Student: The target is a WXG100 family type VII secretion target from Sutcliffiella. What is its site like?

Tutor: It is a long, mostly helical surface, with a hydrophobic strip bordered by polar and charged residues.

Student: The target's sequence is MGTVSYARNQVSEIVSNRSSLTRVIDQLNSFKTTLNSGWQAKEIDYVNIAIDNINKEITRITNELESIENAIMTAAYEIEREEREARERAEREARERAEREKAANK

The starting design, a 67-residue minibinder, is MRRRRYLFDPDETARDVRRFLRQARRRLRRRLEEIMPDVGGFSPEVREILRSFYRPVMEALDGVDRP

Structure prediction before any mutation:
């Protein structure tokens, strides 16, 4: 398994967790809608505020997770590129050494 | 000590993300439980509505960072 494939598996787990957090937001919003369609009591005001604050925290968490997902993939691609370029350089140098040896033995 | 020129170490990042998610789940759970005090005067009707949504919300939250 290469570096990019490994990183993709890690990102997939984070995406699954982000999806679970999004489901929490969806259920809290549905709940808030139900409450507000039928009730006007002051105790509902505290629940609405608490739900809004929880949704804001979840949104901040999901935004941070998405940033981490992108950083993981970017770094994985950079590592594979650097490894490929190092191999190509080493192969070029090996060919040049072999040609110098061939010329010296002629 | 090694320094990364890029902001990424896959194994260390994965462990940090799992710890972060567990801590976030604990904080969110506590905040959700604070909406449902038995003390503090929610009417029976409001309590029933809260109960009907609370369990699915907590189940969704428990799915975060499941091993």
């Amino acid at each position: 398994m290469g570096t990019v494939s490994y990183a993709r598996n890690q990102v997939s787990e984070i995406v699954s967790n982000r999806s679970s957090l999004t489901r929490v937001i969806d259920q809290l919003n549905s709940f808030k809608t139900t409450l507000n369609s039928g009730w006007q009591a002051k105790e509902i005001d505290y629940v609405n505020i608490a739900i809004d604050n929880i949704n804001k925290e979840i949104t901040r968490i999901t935004n941070e997770l998405e940033s981490i997902e992108n950083a993981i993939m970017t770094a994985a691609y950079e590592i594979e590129r650097e490894e490929r370029e190092a191999r190509e350089r080493a192969e070029r140098e090996a060919r040049e050494r072999a040609e110098r040896e061939k010329a010296a033995n002629k | 000590m090694r320094r990364r020129r890029y902001l990424f170490d896959p194994d260390e990042t994965a462990r940090d993300v799992r710890r972060f998610l567990r801590q976030a789940r604990r904080r969110l759970r506590r905040r959700l439980e604070e909406i449902m005090p038995d003390v503090g005067g929610f009417s029976p009707e409001v309590r029933e509505i809260l109960r009907s949504f609370y369990r699915p919300v907590m189940e969704a939250l428990d799915g975060v960072d499941r091993p």

Tutor: Every structure and binding effect we discuss is computed, not measured.

Student: Is binding up, down or flat after the binder swaps I35D and E45K?

Tutor: Down, in the prediction. Binder Ile35 rests against target Val47 and Ala50, whereas aspartate only grazes Ala50. Binder position 45 meets target Trp39 either way. Putting charge on a hydrophobic patch is the likelier cost, though neither swap is isolated.

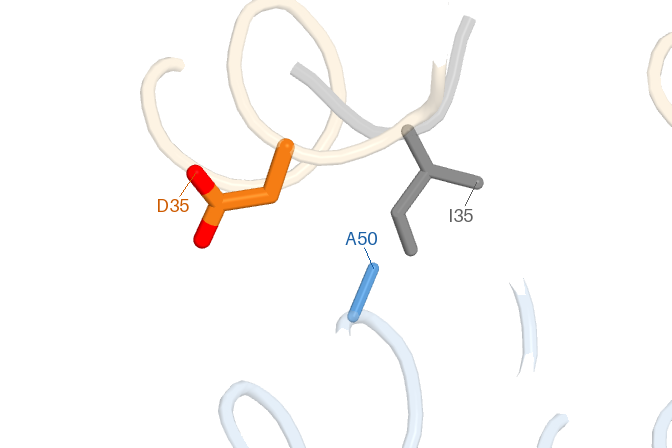
I35D near target Ala50, with the old binder laid onto the new pose, the old side chain gray, the new orange and target residues blue. The close-ups each come from a single predicted structure, whose polar contacts are dashed; the text goes by what most predictions agree on, which may be fewer bonds.

Student: Will the Y6W, L21E mutant bind worse?

Tutor: Yes, far worse, with no reliable pose predicted. Binder Tyr6 only brushes target Glu78, but binder Leu21 nestles against target Asn17 and Leu65, where burying a carboxylate is probably costly.

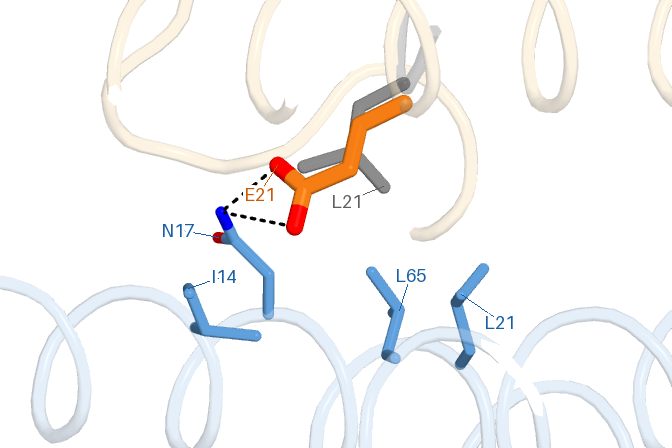
L21E among target Ile14, Asn17, Leu21 and Leu65.

Student: Do P10G and A60G weaken binding?

Tutor: Yes, they are predicted to. Binder Pro10 lies against target Tyr6, its backbone hydrogen-bonded to target Gln10, while binder Ala60 meets target Val24. Both glycines keep only faint contact, and their flexibility may also loosen the binder's two helices.

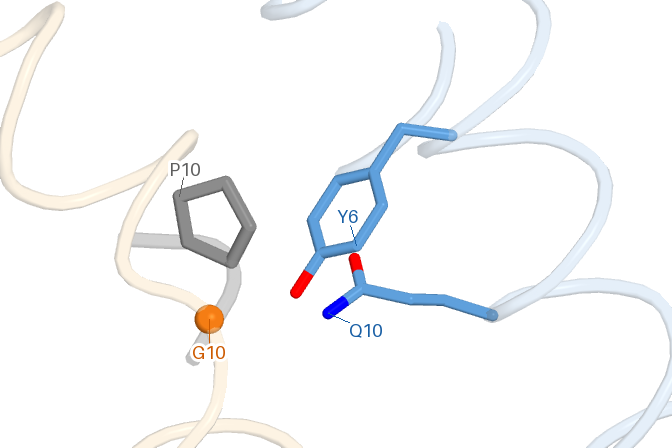
P10G beside target Tyr6 and Gln10.

Student: What would you expect D11E, R18F and L61K to do to binding?

Tutor: Probably weaken it greatly, as no trustworthy pose emerges. Beforehand, binder Asp11 hydrogen-bonds to target Tyr6, binder Arg18 forms a salt bridge with target Glu13, and binder Leu61 skims target Val24. Any of these swaps could be responsible.

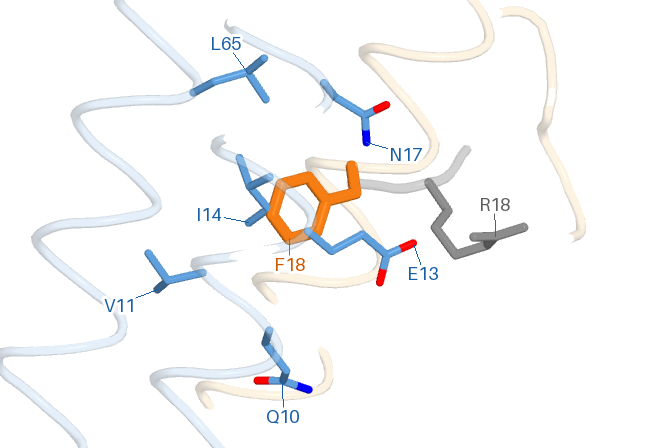
R18F laid onto the earlier pose, near target Glu13, Ile14 and Asn17.

Student: Do R3L and F53Q strengthen binding?

Tutor: Yes, predicted binding strengthens, and this mutant becomes the current lead. Binder loop position 3 has no lasting contact either way. In the second helix, Gln53 meets target Phe31 and Thr34 as phenylalanine does, and its amide may suit that partly polar spot. Binder Arg18 loses its salt bridge, so the contacts don't readily explain the gain.

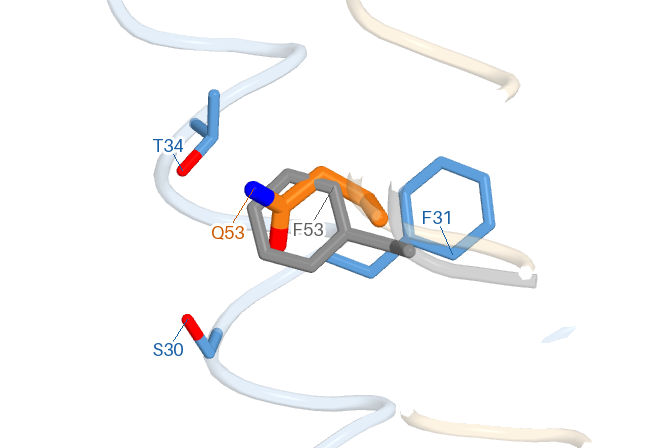
F53Q beside target Ser30, Phe31 and Thr34.

Student: Up, down or flat after R5P and R31Q?

Tutor: Flat, by prediction, so the current lead stays. Binder position 5 loses a faint touch on target Ala75. Binder Gln31 keeps arginine's contact with target Ile54 but gives up its salt bridge to Glu57, which therefore looks dispensable.

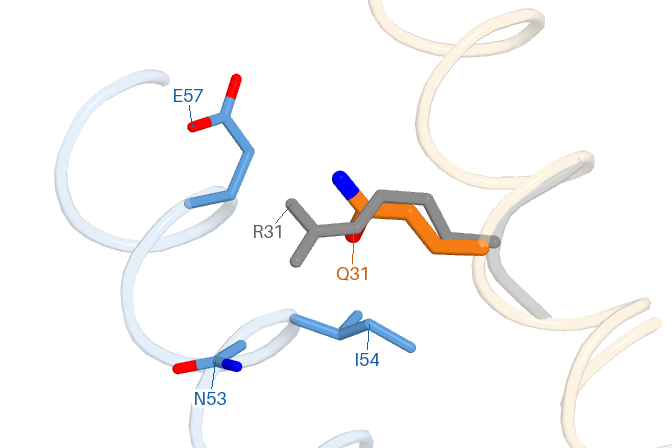
R31Q beside target Asn53, Ile54 and Glu57.

Student: Will R31Q with V46N bind worse?

Tutor: Yes, it is modelled as worse. The same salt bridge goes, binder position 46 stays against target Trp39, and binder Leu50 joins it there. Since R31Q appears harmless in the previous mutant, I suspect polar asparagine is a poorer partner than valine for that ring.

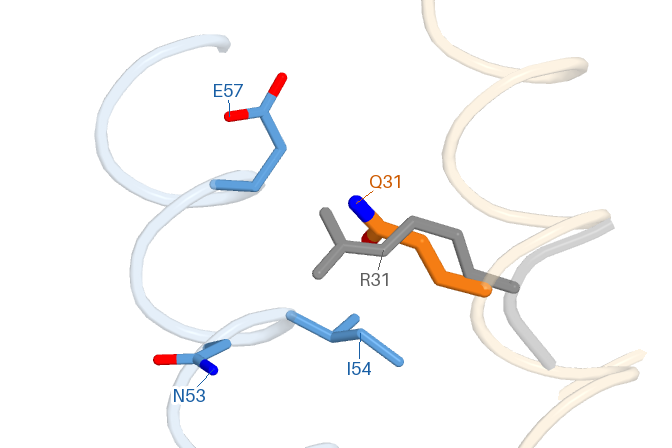
R31Q with target Ile54 and Glu57.

Student: Do D11E, R18F and R66T weaken binding?

Tutor: Yes, severely, with no dependable pose computed. In the current lead, binder Asp11 bonds to target Tyr6, binder Arg18 hardly reaches target Glu13, and binder Arg66 has no stable partner. Two collapses share D11E and R18F, implicating one or both.

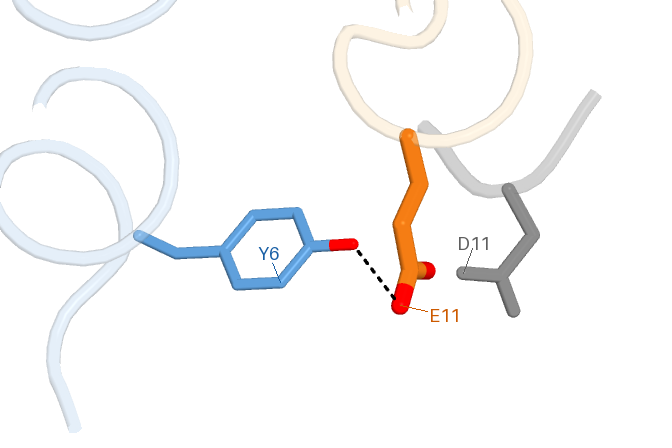
D11E beside target Tyr6.

Student: What should P10E and L21F do, if anything?

Tutor: I expect much weaker binding. Binder Glu10 loses proline's contacts with target Tyr6 and Gln10. Binder Phe21 keeps target Asn17 and Leu65 and adds Ile14, but binder Ala24 and Leu28 lose target Ile61 and Glu57, respectively. The larger ring may lever the first helix away.

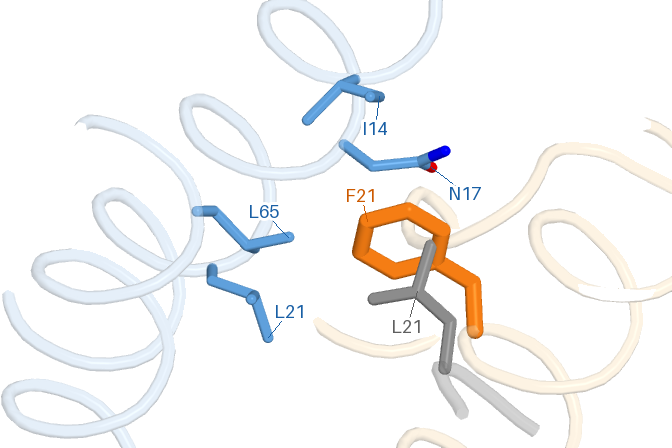
L21F among target Ile14, Asn17, Leu21 and Leu65.

Student: Do V17K and R27P strengthen binding?

Tutor: No, predicted binding gets far weaker, leaving the pose uncertain. Binder Val17 normally covers target Ile14, and binder Arg27 pairs with target Glu57. Lysine probably buries a charge, while proline removes the pairing and may kink the first helix.

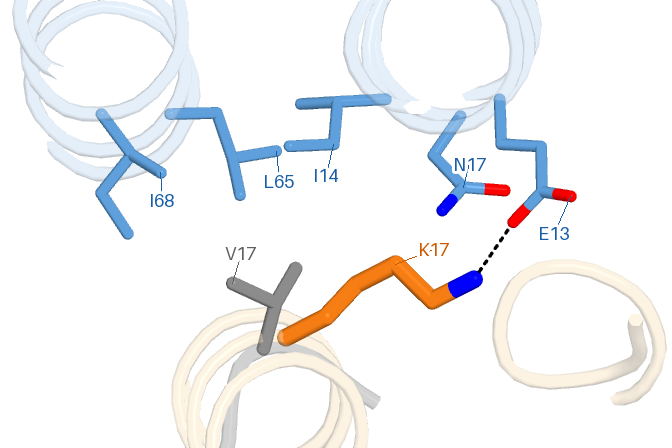
V17K near target Ile14, Leu65 and Ile68.

Student: Up, down or flat with L21K and R27Q?

Tutor: Far down, with no convincing pose predicted. The binder gives up the leucine against target Asn17 and Leu65 and the arginine paired with target Glu57. Position 21 seems to dislike either charge, though the companion swaps may contribute.

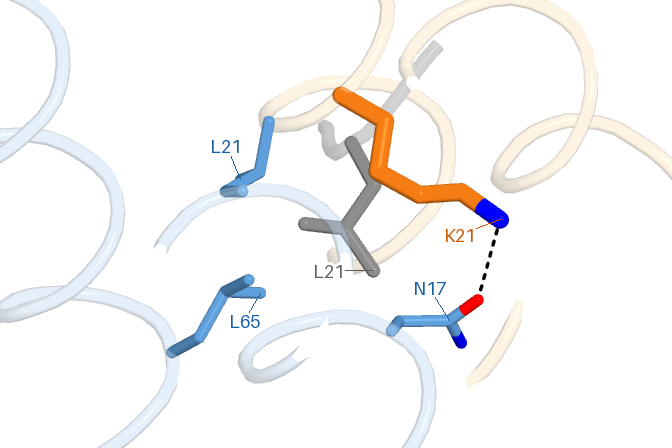
L21K near target Asn17, Leu21 and Leu65.

Student: Is the L21E, A24V mutant going to bind worse?

Tutor: Yes, far worse by computation, again without a settled pose. Charge returns to binder position 21, and valine may crowd the spot where the binder's small Ala24 fits against target Ile61.

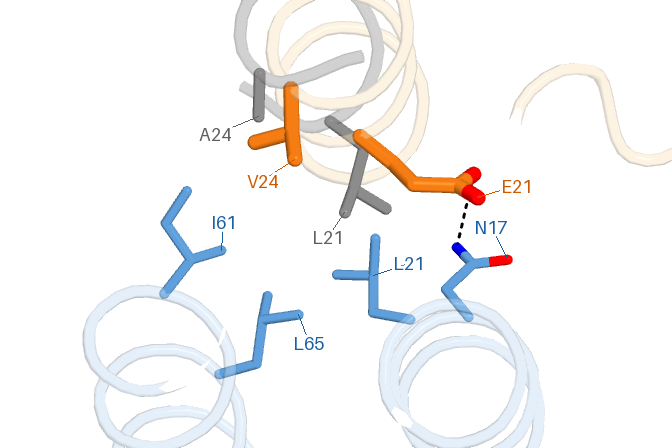
L21E and A24V near target Asn17, Leu21, Ile61 and Leu65.

Student: Do F8R, T13N and G63E weaken binding?

Tutor: No, they strengthen it in the model, and all three join the current lead. In the binder's opening loop, Phe8 has no regular partner, whereas Arg8 forms a salt bridge with target Glu82. Binder position 13 still grazes target Gln10, and binder Glu63 brushes target Asn17 as well as Ser20. Binder Leu3 also gains target Ile68. The charge pair may help, but the credit belongs to the set.

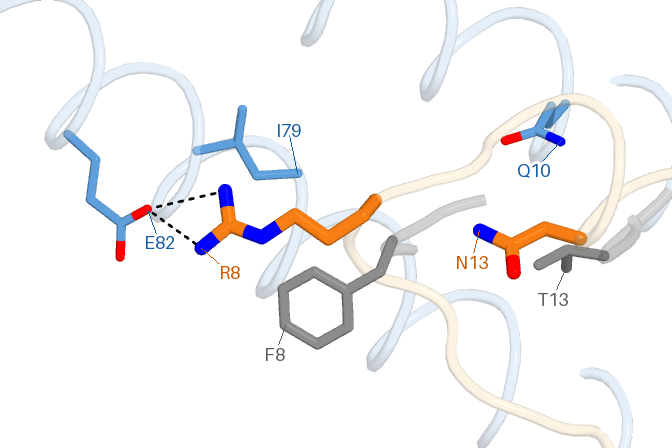
F8R and T13N with target Gln10, Ile79 and Glu82.

Student: What do you expect from M1F, D11I and R31L?

Tutor: Probably weaker binding. Binder position 1 loses a light touch on target Glu64, and binder Ile11 cannot make aspartate's hydrogen bond to target Tyr6. Binder Leu31 keeps target Ile54 and removes a like charge near target Arg60. Elsewhere, binder Leu3 and Tyr6 leave target Ile68, and new contacts with target Glu78 and Val47 apparently don't compensate.

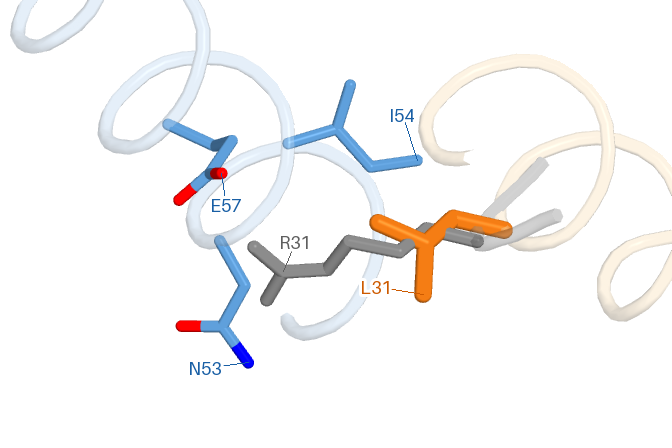
R31L beside target Asn53, Ile54 and Glu57.

Student: Do P56A and A60T strengthen binding?

Tutor: Yes, they are predicted to, and both enter the current lead. Binder position 56 only skims target Gln27 either way, though alanine generally suits a helix better. Binder Thr60 keeps alanine's contact with target Val24, adds Ser20 and Arg23, and hydrogen-bonds to Gln27. Its methyl and hydroxyl plausibly suit this mixed surface. Farther along, the binder gains contacts with target Leu28, Phe31 and Ala50, and sheds some with Thr34, Trp39 and Glu43.

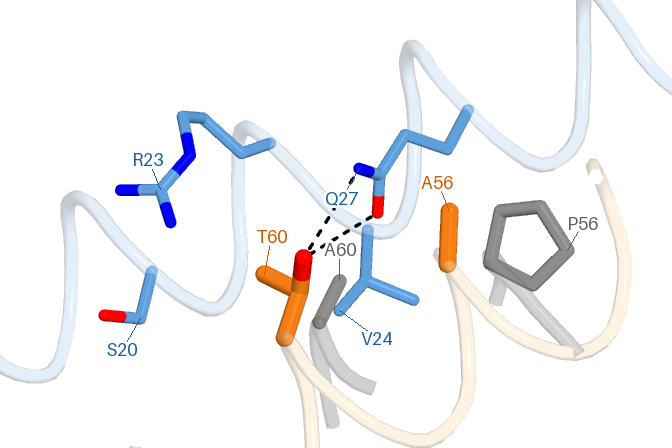
A60T and P56A with target Ser20, Arg23, Val24 and Gln27.

Student: Up, down or flat after R31Q, F42S and Y54L?

Tutor: Flat in the model, so none is kept. Binder Gln31 trades the salt bridge to target Glu57 for a hydrogen bond. Binder loop position 42 moves from target Leu35 and Gly38 to Trp39, and binder Leu54 settles on target Phe31, which tyrosine scarcely reaches. Nearby gains and losses seem to cancel.

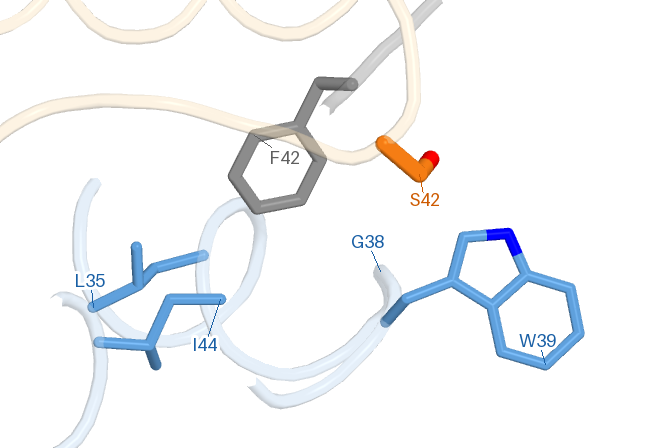
F42S near target Leu35, Gly38, Trp39 and Ile44.

Student: Will the Y6A, R31Q, I35V mutant bind worse?

Tutor: No, about equally by prediction, and the current lead stands. Binder Ala6 loses tyrosine's contacts with target Ala71 and Ile72, and binder Gln31 drops the salt bridge, at little apparent cost. Binder Val35 still meets target Ala50, preserving a hydrophobic contact.

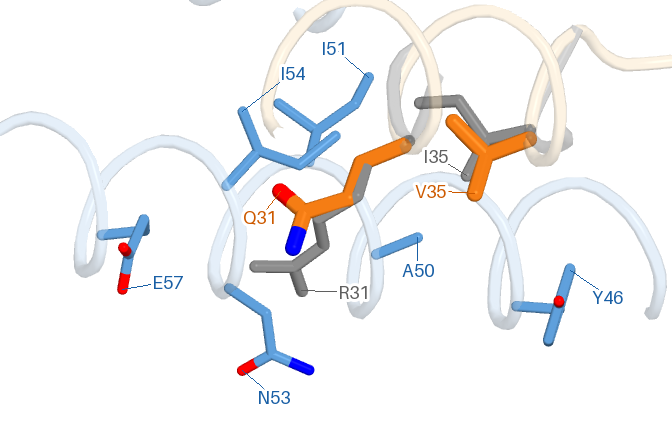
I35V and R31Q near target Ala50, Ile54 and Glu57.

Student: Which design is best overall?

Tutor: The one carrying R3L, F8R, T13N, F53Q, P56A, A60T and G63E. It is predicted to bind far better than the start, with a confidently modelled interface.

Its sequence is MRLRRYLRDPDENARDVRRFLRQARRRLRRRLEEIMPDVGGFSPEVREILRSQYRAVMETLDEVDRP

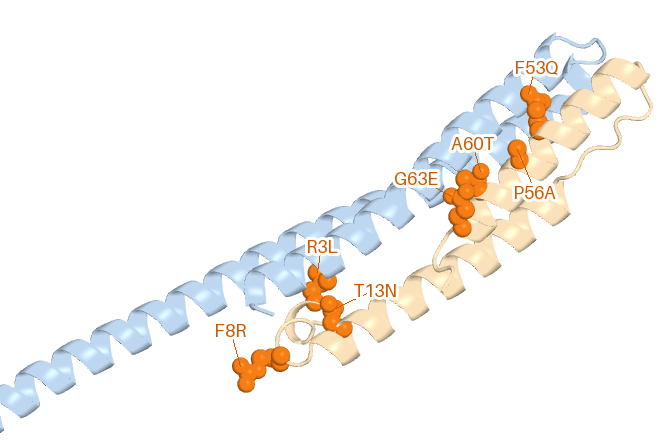
The final complex, with the target pale blue, the binder pale orange and side chains that differ from the start as orange spheres.

Student: So what does this target want from a binder?

Tutor: The predictions favor a hydrophobic face on the first helix: binder Val17, Phe20, Leu21, Ala24, Leu28 and Leu32 along target Ile14, Leu65, Ile61, Ile58 and Ile54. They also favor binder Pro10 and Asp11 by target Tyr6, and isoleucine or valine at binder position 35.

On the second helix, they favor hydrophobic Val46, Leu50 and Val57 alongside polar groups with partners. In the final model, binder Gln53 hydrogen-bonds to target Ser30 and Thr34, binder Thr60 to target Gln27, and binder Glu63 to target Ser20 while pairing with Arg23. The salt bridge from binder Arg31 looks optional.

They disfavor mutants with charge at binder positions 17, 21 or 35, phenylalanine at 21, proline at 27, asparagine at 46, glycines at 10 and 60, or D11E with R18F. Because every mutant combines swaps, each single-position preference remains an inference.